# Nanobody edits against the small subunit of phosphomevalonate dehydratase

The target was the small subunit of an archaeal phosphomevalonate dehydratase, possibly a single domain of it. The site was a largely helical surface. Every structure and binding change below was predicted by a computational model rather than observed.

Target sequence: MKGRMINQGKVRAEAIVSREPLGFYGGVNAKTGIVIEKGHELEGKCVTGKVLVFPCGKGSTVGSYVIYGLAKNGVGPAAIINRETETIVATGVILADVPCVDGINIDVINTGDMLEIDAQAGRVDKIKTCILTRRVEQSSSQH

Starting nanobody: DVQLQASGGGSVQAGGSLRLSCVASQNVFSFILMGWYRQVPGSQRERVALILDDNTFYAGSVEGRFTISRDNAKNSIYLQMNNLKPEDSAVYYCRALNGGSYWGQGTQVTVSS

Predicted structure:
């Protein structure tokens, strides 16, 4: 997949996907990396070390500092992928030095997908997870 | 349309100082984020110093030696670089963000042993 570089970096990590917008101020705990927004589809999930995939940010401009705090506390995402990265998230990932690409069709990305990102090239690729594939094949052999 | 012009690079001996300037085509307080990056040949640009609101942020390798500042009257940001080391040698770029991301042209800094 090809998109726009928001902030450079290369990473390979597992995706965690939200289909709804994500707010950082009041929505993600900067000390734990846990999504705390009541009723959000990722509520209770940890974003630490994941490729965090969501359509766009929402909420307060303080959210840029929450993204920075996540990184400084060592609990932030490994990268951020958006359909459209708005200024709050863009400022946050630049401040935190978190790889970020937007303009991506996130509908084809699912939680648990292994992603390879080259943000300088604007590239986001799904890669095969051989261990998970082998477990699924073994489990489904009775179909 | 935002234009950024960086200047003030040059050659200095280790322990010396330089001041980089970046002039914007519009008021520098109209940007959400501004800062300085540097690049050595064969590497990606790396963050050096950022200014957001009244807060400054520095790479660990330059903290205590470099200072970023703004001057609204001159539509400029600056990077004061003190106690320069050979590893600070790079092309330095300024950046601004206000909806789009804009880059200045580079200015070369060379620090001799």
């Amino acid at each position: 997949m090809k998109g726009r570089m928001i902030n450079q970096g290369k990473v390979r990590a597992e995706a965690i996907v939200s289909r709804e917008p994500l707010g950082f101020y009041g929505g993600v705990n900067a000390k734990t990396g846990i999504v705390i927004e009541k009723g959000h589809e990722l509520e209770g999930k940890c974003v630490t070390g994941k490729v965090l995939v969501f359509p766009c940010g929402k909420g307060s401009t303080v959210g840029s500092y929450v993204i920075y705090g996540l990184a400084k506390n060592g609990v932030g995402p490994a990268a951020i992928i958006n359909r459209e990265t708005e200024t709050i998230v863009a400022t946050g990932v630049i401040l935190a030095d978190v790889p970020c690409v937007d303009g991506i069709n996130i509908d084809v990305i699912n939680t648990g997908d292994m992603l390879e990102i080259d943000a300088q090239a604007g590239r986001v690729d799904k890669i095969k997870t051989c261990i998970l594939t082998r477990r699924v094949e073994q489990s489904s052999s009775q179909h | 349309d935002v234009q950024l012009q960086a200047s003030g690079g040059g050659s200095v001996q280790a322990g010396g100082s330089l001041r980089l300037s970046c002039v914007a085509s519009q008021n520098v307080f109209s940007f959400i984020l501004m800062g300085w990056y540097r690049q050595v040949p064969g590497s990606q640009r790396e963050r050096v110093a950022l200014i957001l609101d009244d807060n400054t942020f520095y790479a660990g390798s330059v903290e205590g030696r470099f200072t970023i500042s703004r001057d609204n009257a001159k539509n400029s940001i600056y990077l004061q670089m003190n106690n320069l080391k050979p590893e600070d040698s790079a092309v330095y770029y300024c950046r601004a963000l206000n909806g789009g991301s804009y880059w200045g042209q580079g200015t070369q800094v060379t620090v001799s042993s």

Numbering is sequential along each chain, not by an antibody scheme. The site included the target's helical Tyr65, Tyr68, Thr87, Ala90, Thr91, Ile94 and Leu95, and its loop residues Gln8 and Asp97. The binder engaged it with all three complementarity-determining regions (CDRs) and framework Arg45 and Arg47. Each variant was built from, and compared with, the best design so far, called the working design.

## p.Met34Ile

Relative to the starting design, p.Met34Ile was predicted to bind far worse. Met34 in CDR1 had no stable target contact, yet the variant could not be placed reliably. A branched side chain may have disturbed the binder's own packing.

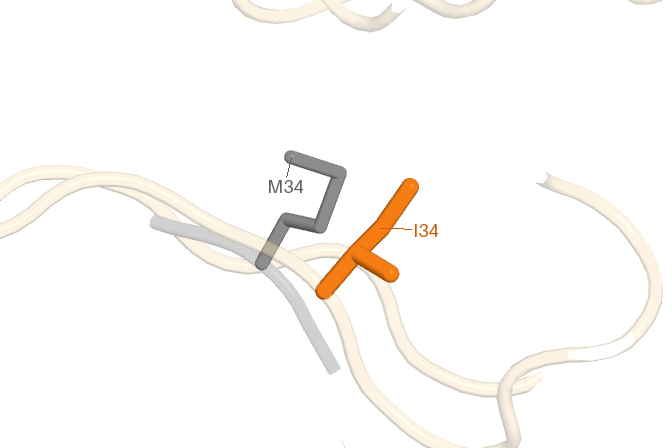
Close-up of p.Met34Ile, old side chain gray and new orange, with no target residues (blue elsewhere) near enough to draw. Throughout, dashed lines are the polar contacts of just the one model drawn; some don't hold up in repeat predictions, and the text doesn't count them.

## p.Phe29Ser

The edit p.Phe29Ser produced tighter predicted binding and was kept. Neither side chain at this CDR1 position touched the target consistently, so contacts did not explain the gain.

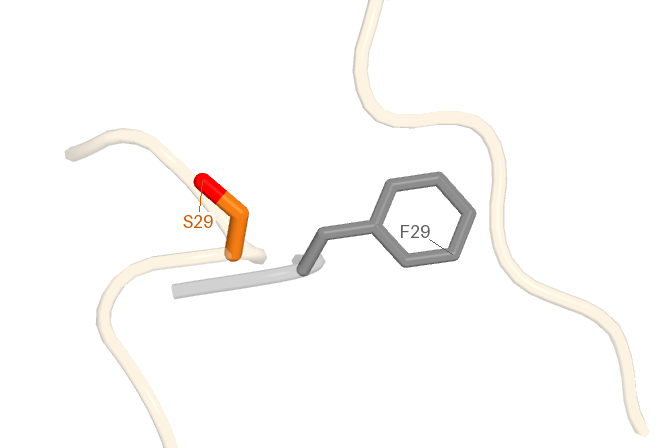
Close-up of p.Phe29Ser, with no target residue near enough to draw.

## p.Arg95Phe

Computed affinity after p.Arg95Phe stood above that of the working design, and the edit was carried forward. Both CDR3 side chains lay against target Ile94. An uncharged ring probably suited that aliphatic neighbor better than arginine did.

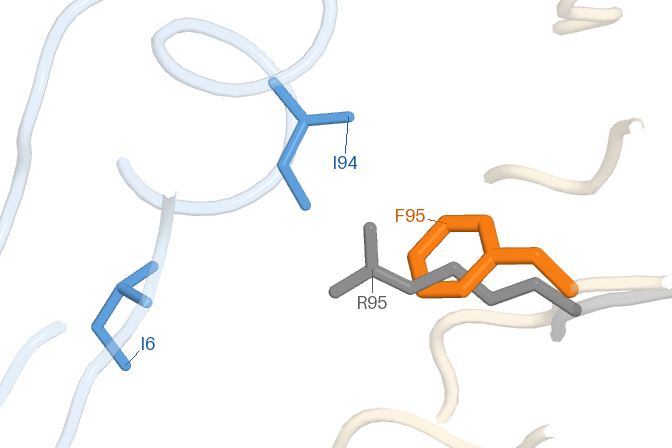
Close-up of p.Arg95Phe with target Ile6 and Ile94.

## p.Phe57Asn

Per the model, p.Phe57Asn greatly lowered affinity. Phe57 in CDR2 had contacted target Tyr65, Tyr68 and Leu95; asparagine kept only Leu95, adding a hydrogen bond to its backbone. Despite new contacts elsewhere, binder Arg45 and Arg47 lost their hydrogen bonds, which may have added to the cost in this background.

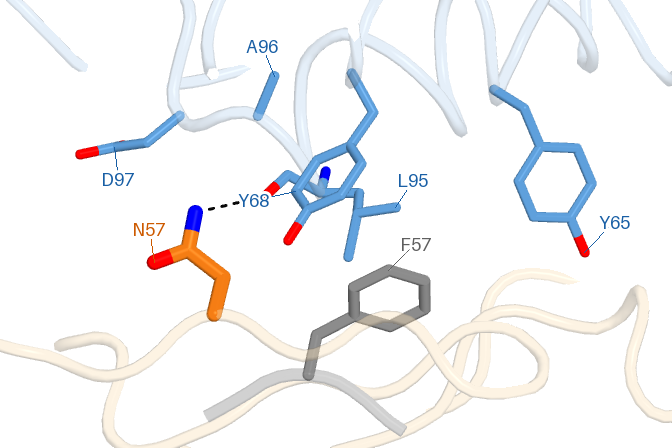
Close-up of p.Phe57Asn with target Tyr65, Tyr68 and Leu95.

## p.Leu33Val

With p.Leu33Val on the binder, predicted affinity fell sharply. Leu33 in CDR1 spanned target Thr91 and Ile94, whereas valine, apparently too short, reached only Thr91. Hydrogen bonds from binder Leu52 and Asp53 to target Tyr65 also disappeared.

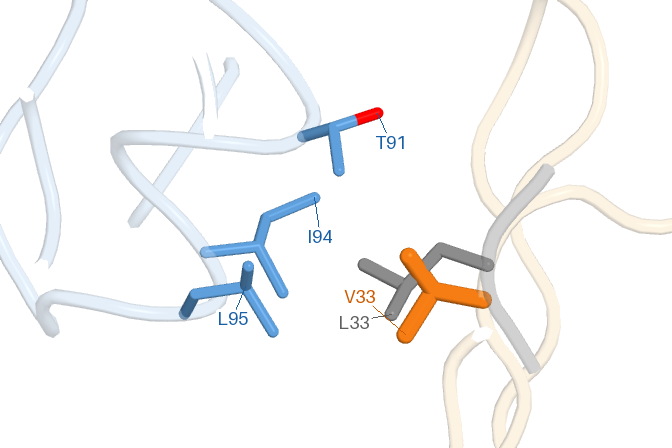
Close-up of p.Leu33Val with target Thr91, Ile94 and Leu95.

## p.Leu50Arg, p.Leu52Gln and p.Gly99Ala

Relative to the working design, this combination was predicted to bind far worse, with no dependable binding arrangement. In CDR2, Leu50 had covered target Ile94 and Leu95, and Leu52 had covered Tyr65 and Thr91; Gly99 in CDR3 only grazed target Arg4. Polar replacements for the leucines were plausible causes, but the edits were not separated.

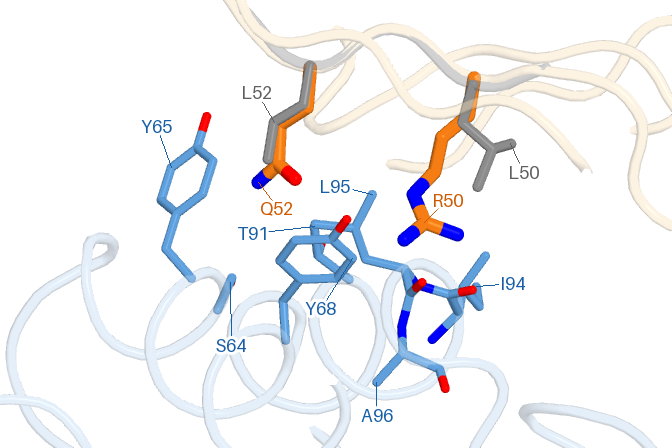
Close-up of p.Leu50Arg and p.Leu52Gln, overlaid on the earlier pose, with target Tyr65, Thr91, Ile94 and Leu95.

## p.Leu33Met

The edit p.Leu33Met produced weaker predicted binding. Methionine kept target Thr91 and Ile94 and added Leu95, but binder Arg47 and Leu52 lost hydrogen bonds and Leu97 left target Ala90. The longer, flexible chain may have unsettled its neighbors.

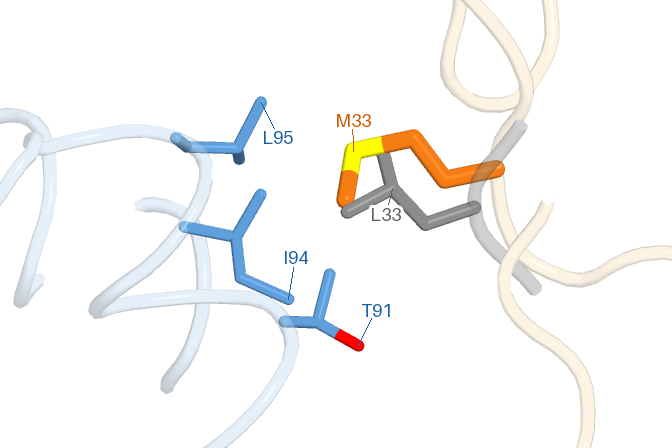
Close-up of p.Leu33Met with target Thr91, Ile94 and Leu95.

## p.Leu52Asp

Computed affinity after p.Leu52Asp stood far below that of the working design, and no convincing complex emerged. Leu52 had rested against target Tyr65 and Thr91, with its backbone hydrogen-bonded to Tyr65. Burying a carboxylate on this uncharged surface was probably costly.

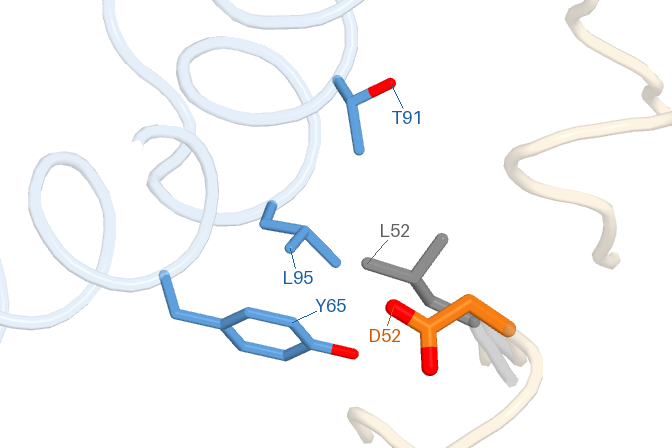
Close-up of p.Leu52Asp, overlaid on the earlier pose, with target Tyr65, Thr91 and Leu95.

## p.Leu33Thr

Per the model, p.Leu33Thr lowered affinity steeply. Threonine gained a hydrogen bond to target Thr91 but, like valine, lost Ile94, as did binder Leu97. The new bond apparently could not replace the nonpolar contact.

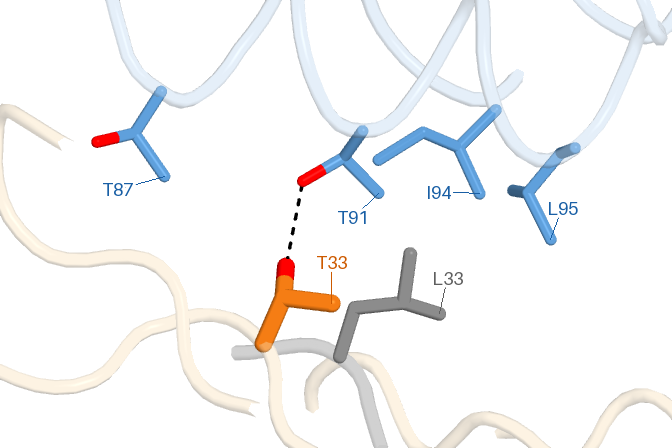
Close-up of p.Leu33Thr with target Thr87, Thr91 and Ile94.

## p.Leu52Phe, p.Asp54Gly and p.Phe57Tyr

With these CDR2 edits, predicted affinity decreased. Phe52 still contacted target Tyr65 and Thr91 but lacked the backbone hydrogen bond. Tyr57 kept Tyr68 and Leu95 but lost Tyr65, and position 54 stayed off the interface. A poorer fit around Tyr65 may have been responsible.

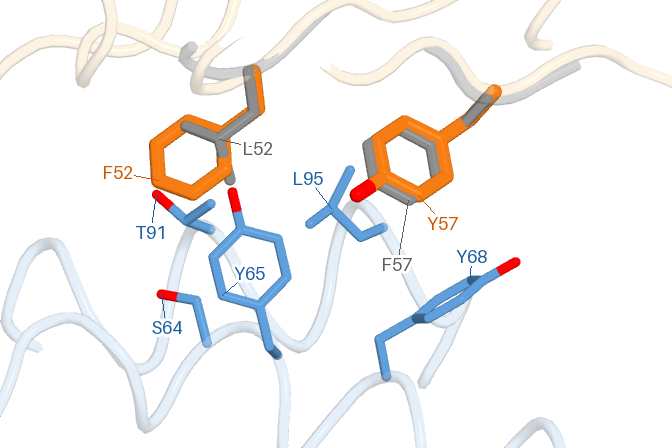
Close-up of p.Leu52Phe and p.Phe57Tyr with target Tyr65, Tyr68, Thr91 and Leu95.

## p.Leu50Tyr

Relative to the working design, p.Leu50Tyr was predicted to bind much worse, and its placement was uncertain. Leucine had fitted against target Ile94 and Leu95, where a rigid phenol ring was probably too bulky.

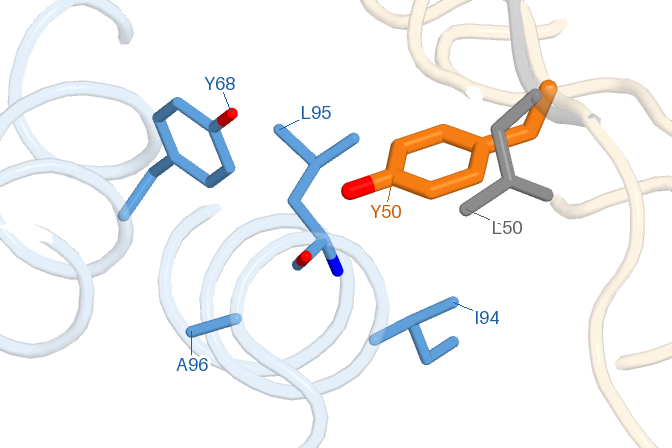
Close-up of p.Leu50Tyr, overlaid on the earlier pose, with target Tyr68, Ile94 and Leu95.

## p.Ile32Met, p.Leu52Gly and p.Gly99Leu

These edits produced far weaker predicted binding and no reliable complex. Ile32 in CDR1 had touched target Thr87, and Gly99 was peripheral. Glycine at 52 removed the side chain facing target Tyr65 and Thr91, a likely but unisolated contributor.

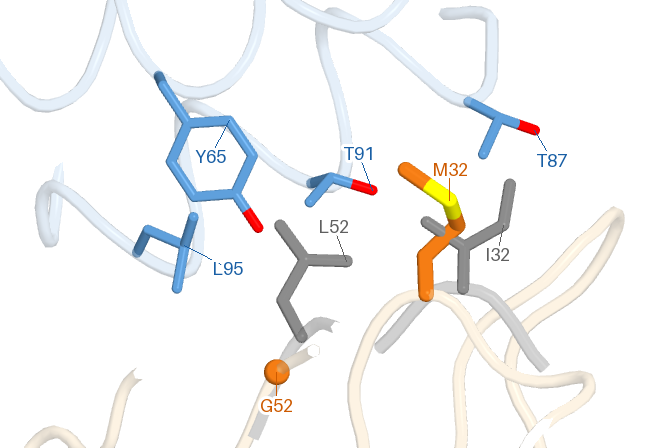
Close-up of p.Ile32Met and p.Leu52Gly with target Tyr65, Thr87 and Thr91.

## p.Asn55Thr

Computed affinity after p.Asn55Thr stood below that of the working design. This CDR2 position exchanged its hydrogen bond to target Tyr65 for simple packing, and binder Asp53 also lost its bond to that tyrosine. The amide may have helped organize this polar edge.

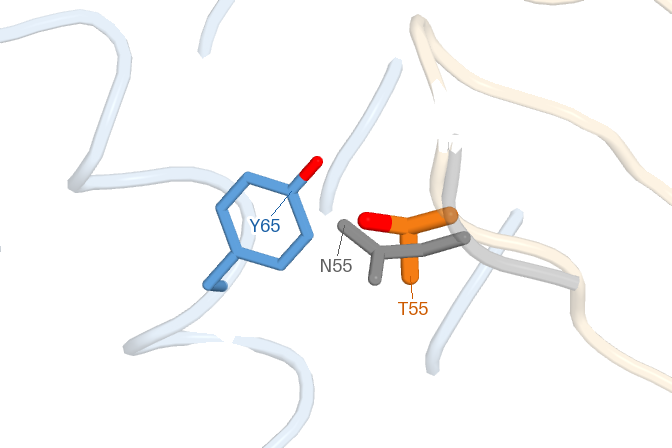
Close-up of p.Asn55Thr with target Tyr65.

## p.Thr56Ile, p.Phe57Asn and p.Leu97Phe

Per the model, this combination boosted affinity, and all three edits were kept. Position 56 in CDR2, previously without a lasting contact, formed a backbone hydrogen bond to target Tyr68. Asn57 gave up Tyr65 and bonded to the Leu95 backbone but, unlike in the single edit, retained Tyr68. Phe97 in CDR3 covered target Ala90, Thr91 and Ile94, as leucine had.

Binder Leu33 and Leu52 also reached target Leu95, while Arg47 and Leu52 lost hydrogen bonds. Since p.Phe57Asn alone had been unfavorable, its effect probably depended on its companions; no single edit could be credited.

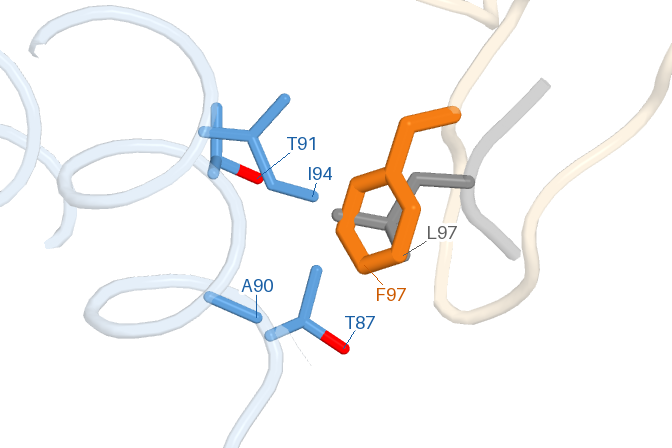
Close-up of p.Leu97Phe with target Thr87, Ala90, Thr91 and Ile94.

## p.Asn57Tyr

With p.Asn57Tyr on the binder, predicted affinity decreased. Tyrosine contacted target Tyr68 and Leu95 but lacked asparagine's bond to the Leu95 backbone. Binder Arg47 regained a bond to that backbone yet lost its salt bridge to target Asp97. The small amide seemed to fit this background better.

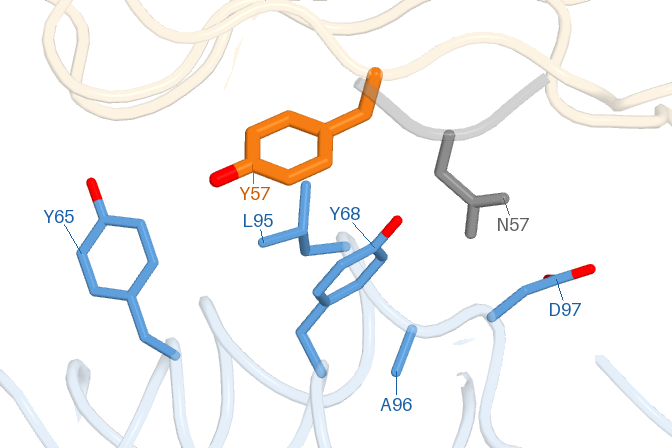
Close-up of p.Asn57Tyr with target Tyr68, Leu95 and Asp97.

## p.Leu52Lys, p.Asn55Val and p.Ile56Leu

Relative to the working design, this combination was predicted to bind far worse. Lys52 kept leucine's partners and added a hydrogen bond to target Tyr65. However, Val55 lost target Tyr68, and Leu56 merely brushed it instead of bonding to it. Either the introduced charge or the looser hold on Tyr68 could have contributed.

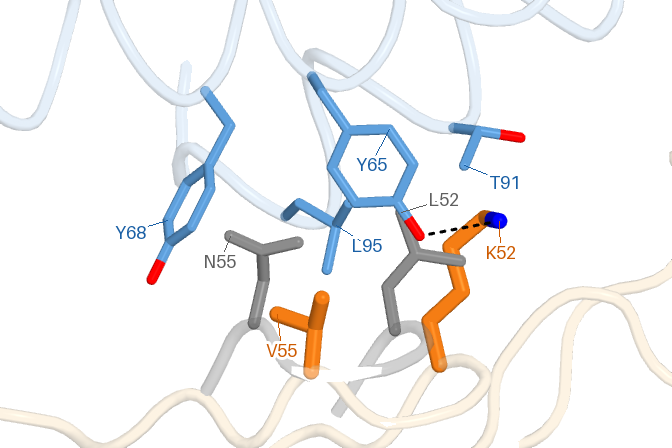
Close-up of p.Leu52Lys and p.Asn55Val with target Tyr65, Tyr68, Thr91 and Leu95.

## p.Leu52Tyr, p.Ile56Val and p.Phe95Trp

These edits produced much weaker predicted binding, and the model could not position the binder with confidence. Larger rings replaced Leu52, beside target Tyr65, Thr91 and Leu95, and Phe95, beside Ile94, so crowding was plausible. Position 56, which had bonded to target Tyr68, changed too, leaving the cause unresolved.

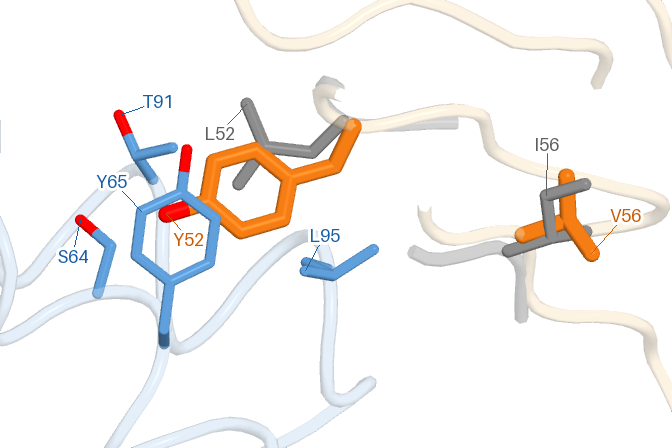
Close-up of p.Leu52Tyr and p.Ile56Val, overlaid on the earlier pose, with target Tyr65, Thr91 and Leu95.

## p.Leu33Ile

Computed affinity after p.Leu33Ile stood below that of the working design. Isoleucine retained target Thr91, Ile94 and Leu95, but binder Leu52 lost Thr91 while Ile32 gained it. Branching nearer the backbone may have shifted the local fit.

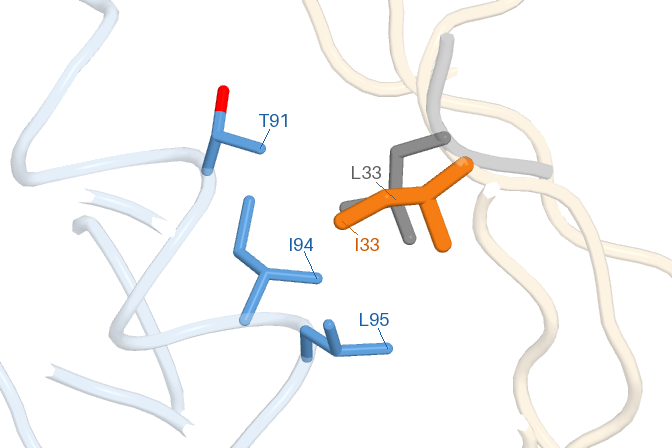
Close-up of p.Leu33Ile with target Thr91, Ile94 and Leu95.

## The final design and the target's preferences

The best design carried p.Phe29Ser, p.Thr56Ile, p.Phe57Asn, p.Arg95Phe and p.Leu97Phe. It was predicted to bind far better than the start, with a confidently modelled interface.

Final nanobody: DVQLQASGGGSVQAGGSLRLSCVASQNVSSFILMGWYRQVPGSQRERVALILDDNINYAGSVEGRFTISRDNAKNSIYLQMNNLKPEDSAVYYCFAFNGGSYWGQGTQVTVSS

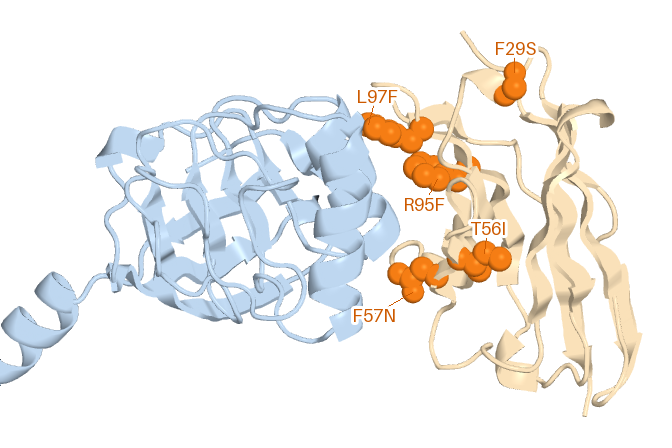
The final complex, target pale blue and binder pale orange, with side chains that differ from the start as orange spheres.

The predictions favored nonpolar coverage of target Ala90, Thr91, Ile94 and Leu95, supplied by binder leucines at 33, 50 and 52 and phenylalanines at 95 and 97. At the edge, they favored Asn55 beside target Tyr65 and Tyr68, and the hydrogen bonds of Ile56 and Asn57, a pair that succeeded only in a variant also carrying Phe97. Framework Arg45 and Arg47, never edited, held target Gln8 and Asp97. Away from the interface, Ser29 and Met34 were preferred.

The predictions argued against replacing any of the three leucines, especially with short side chains at 33, a bulky ring at 50 or a charge at 52. A new hydrogen bond at those positions was no substitute for a close nonpolar fit.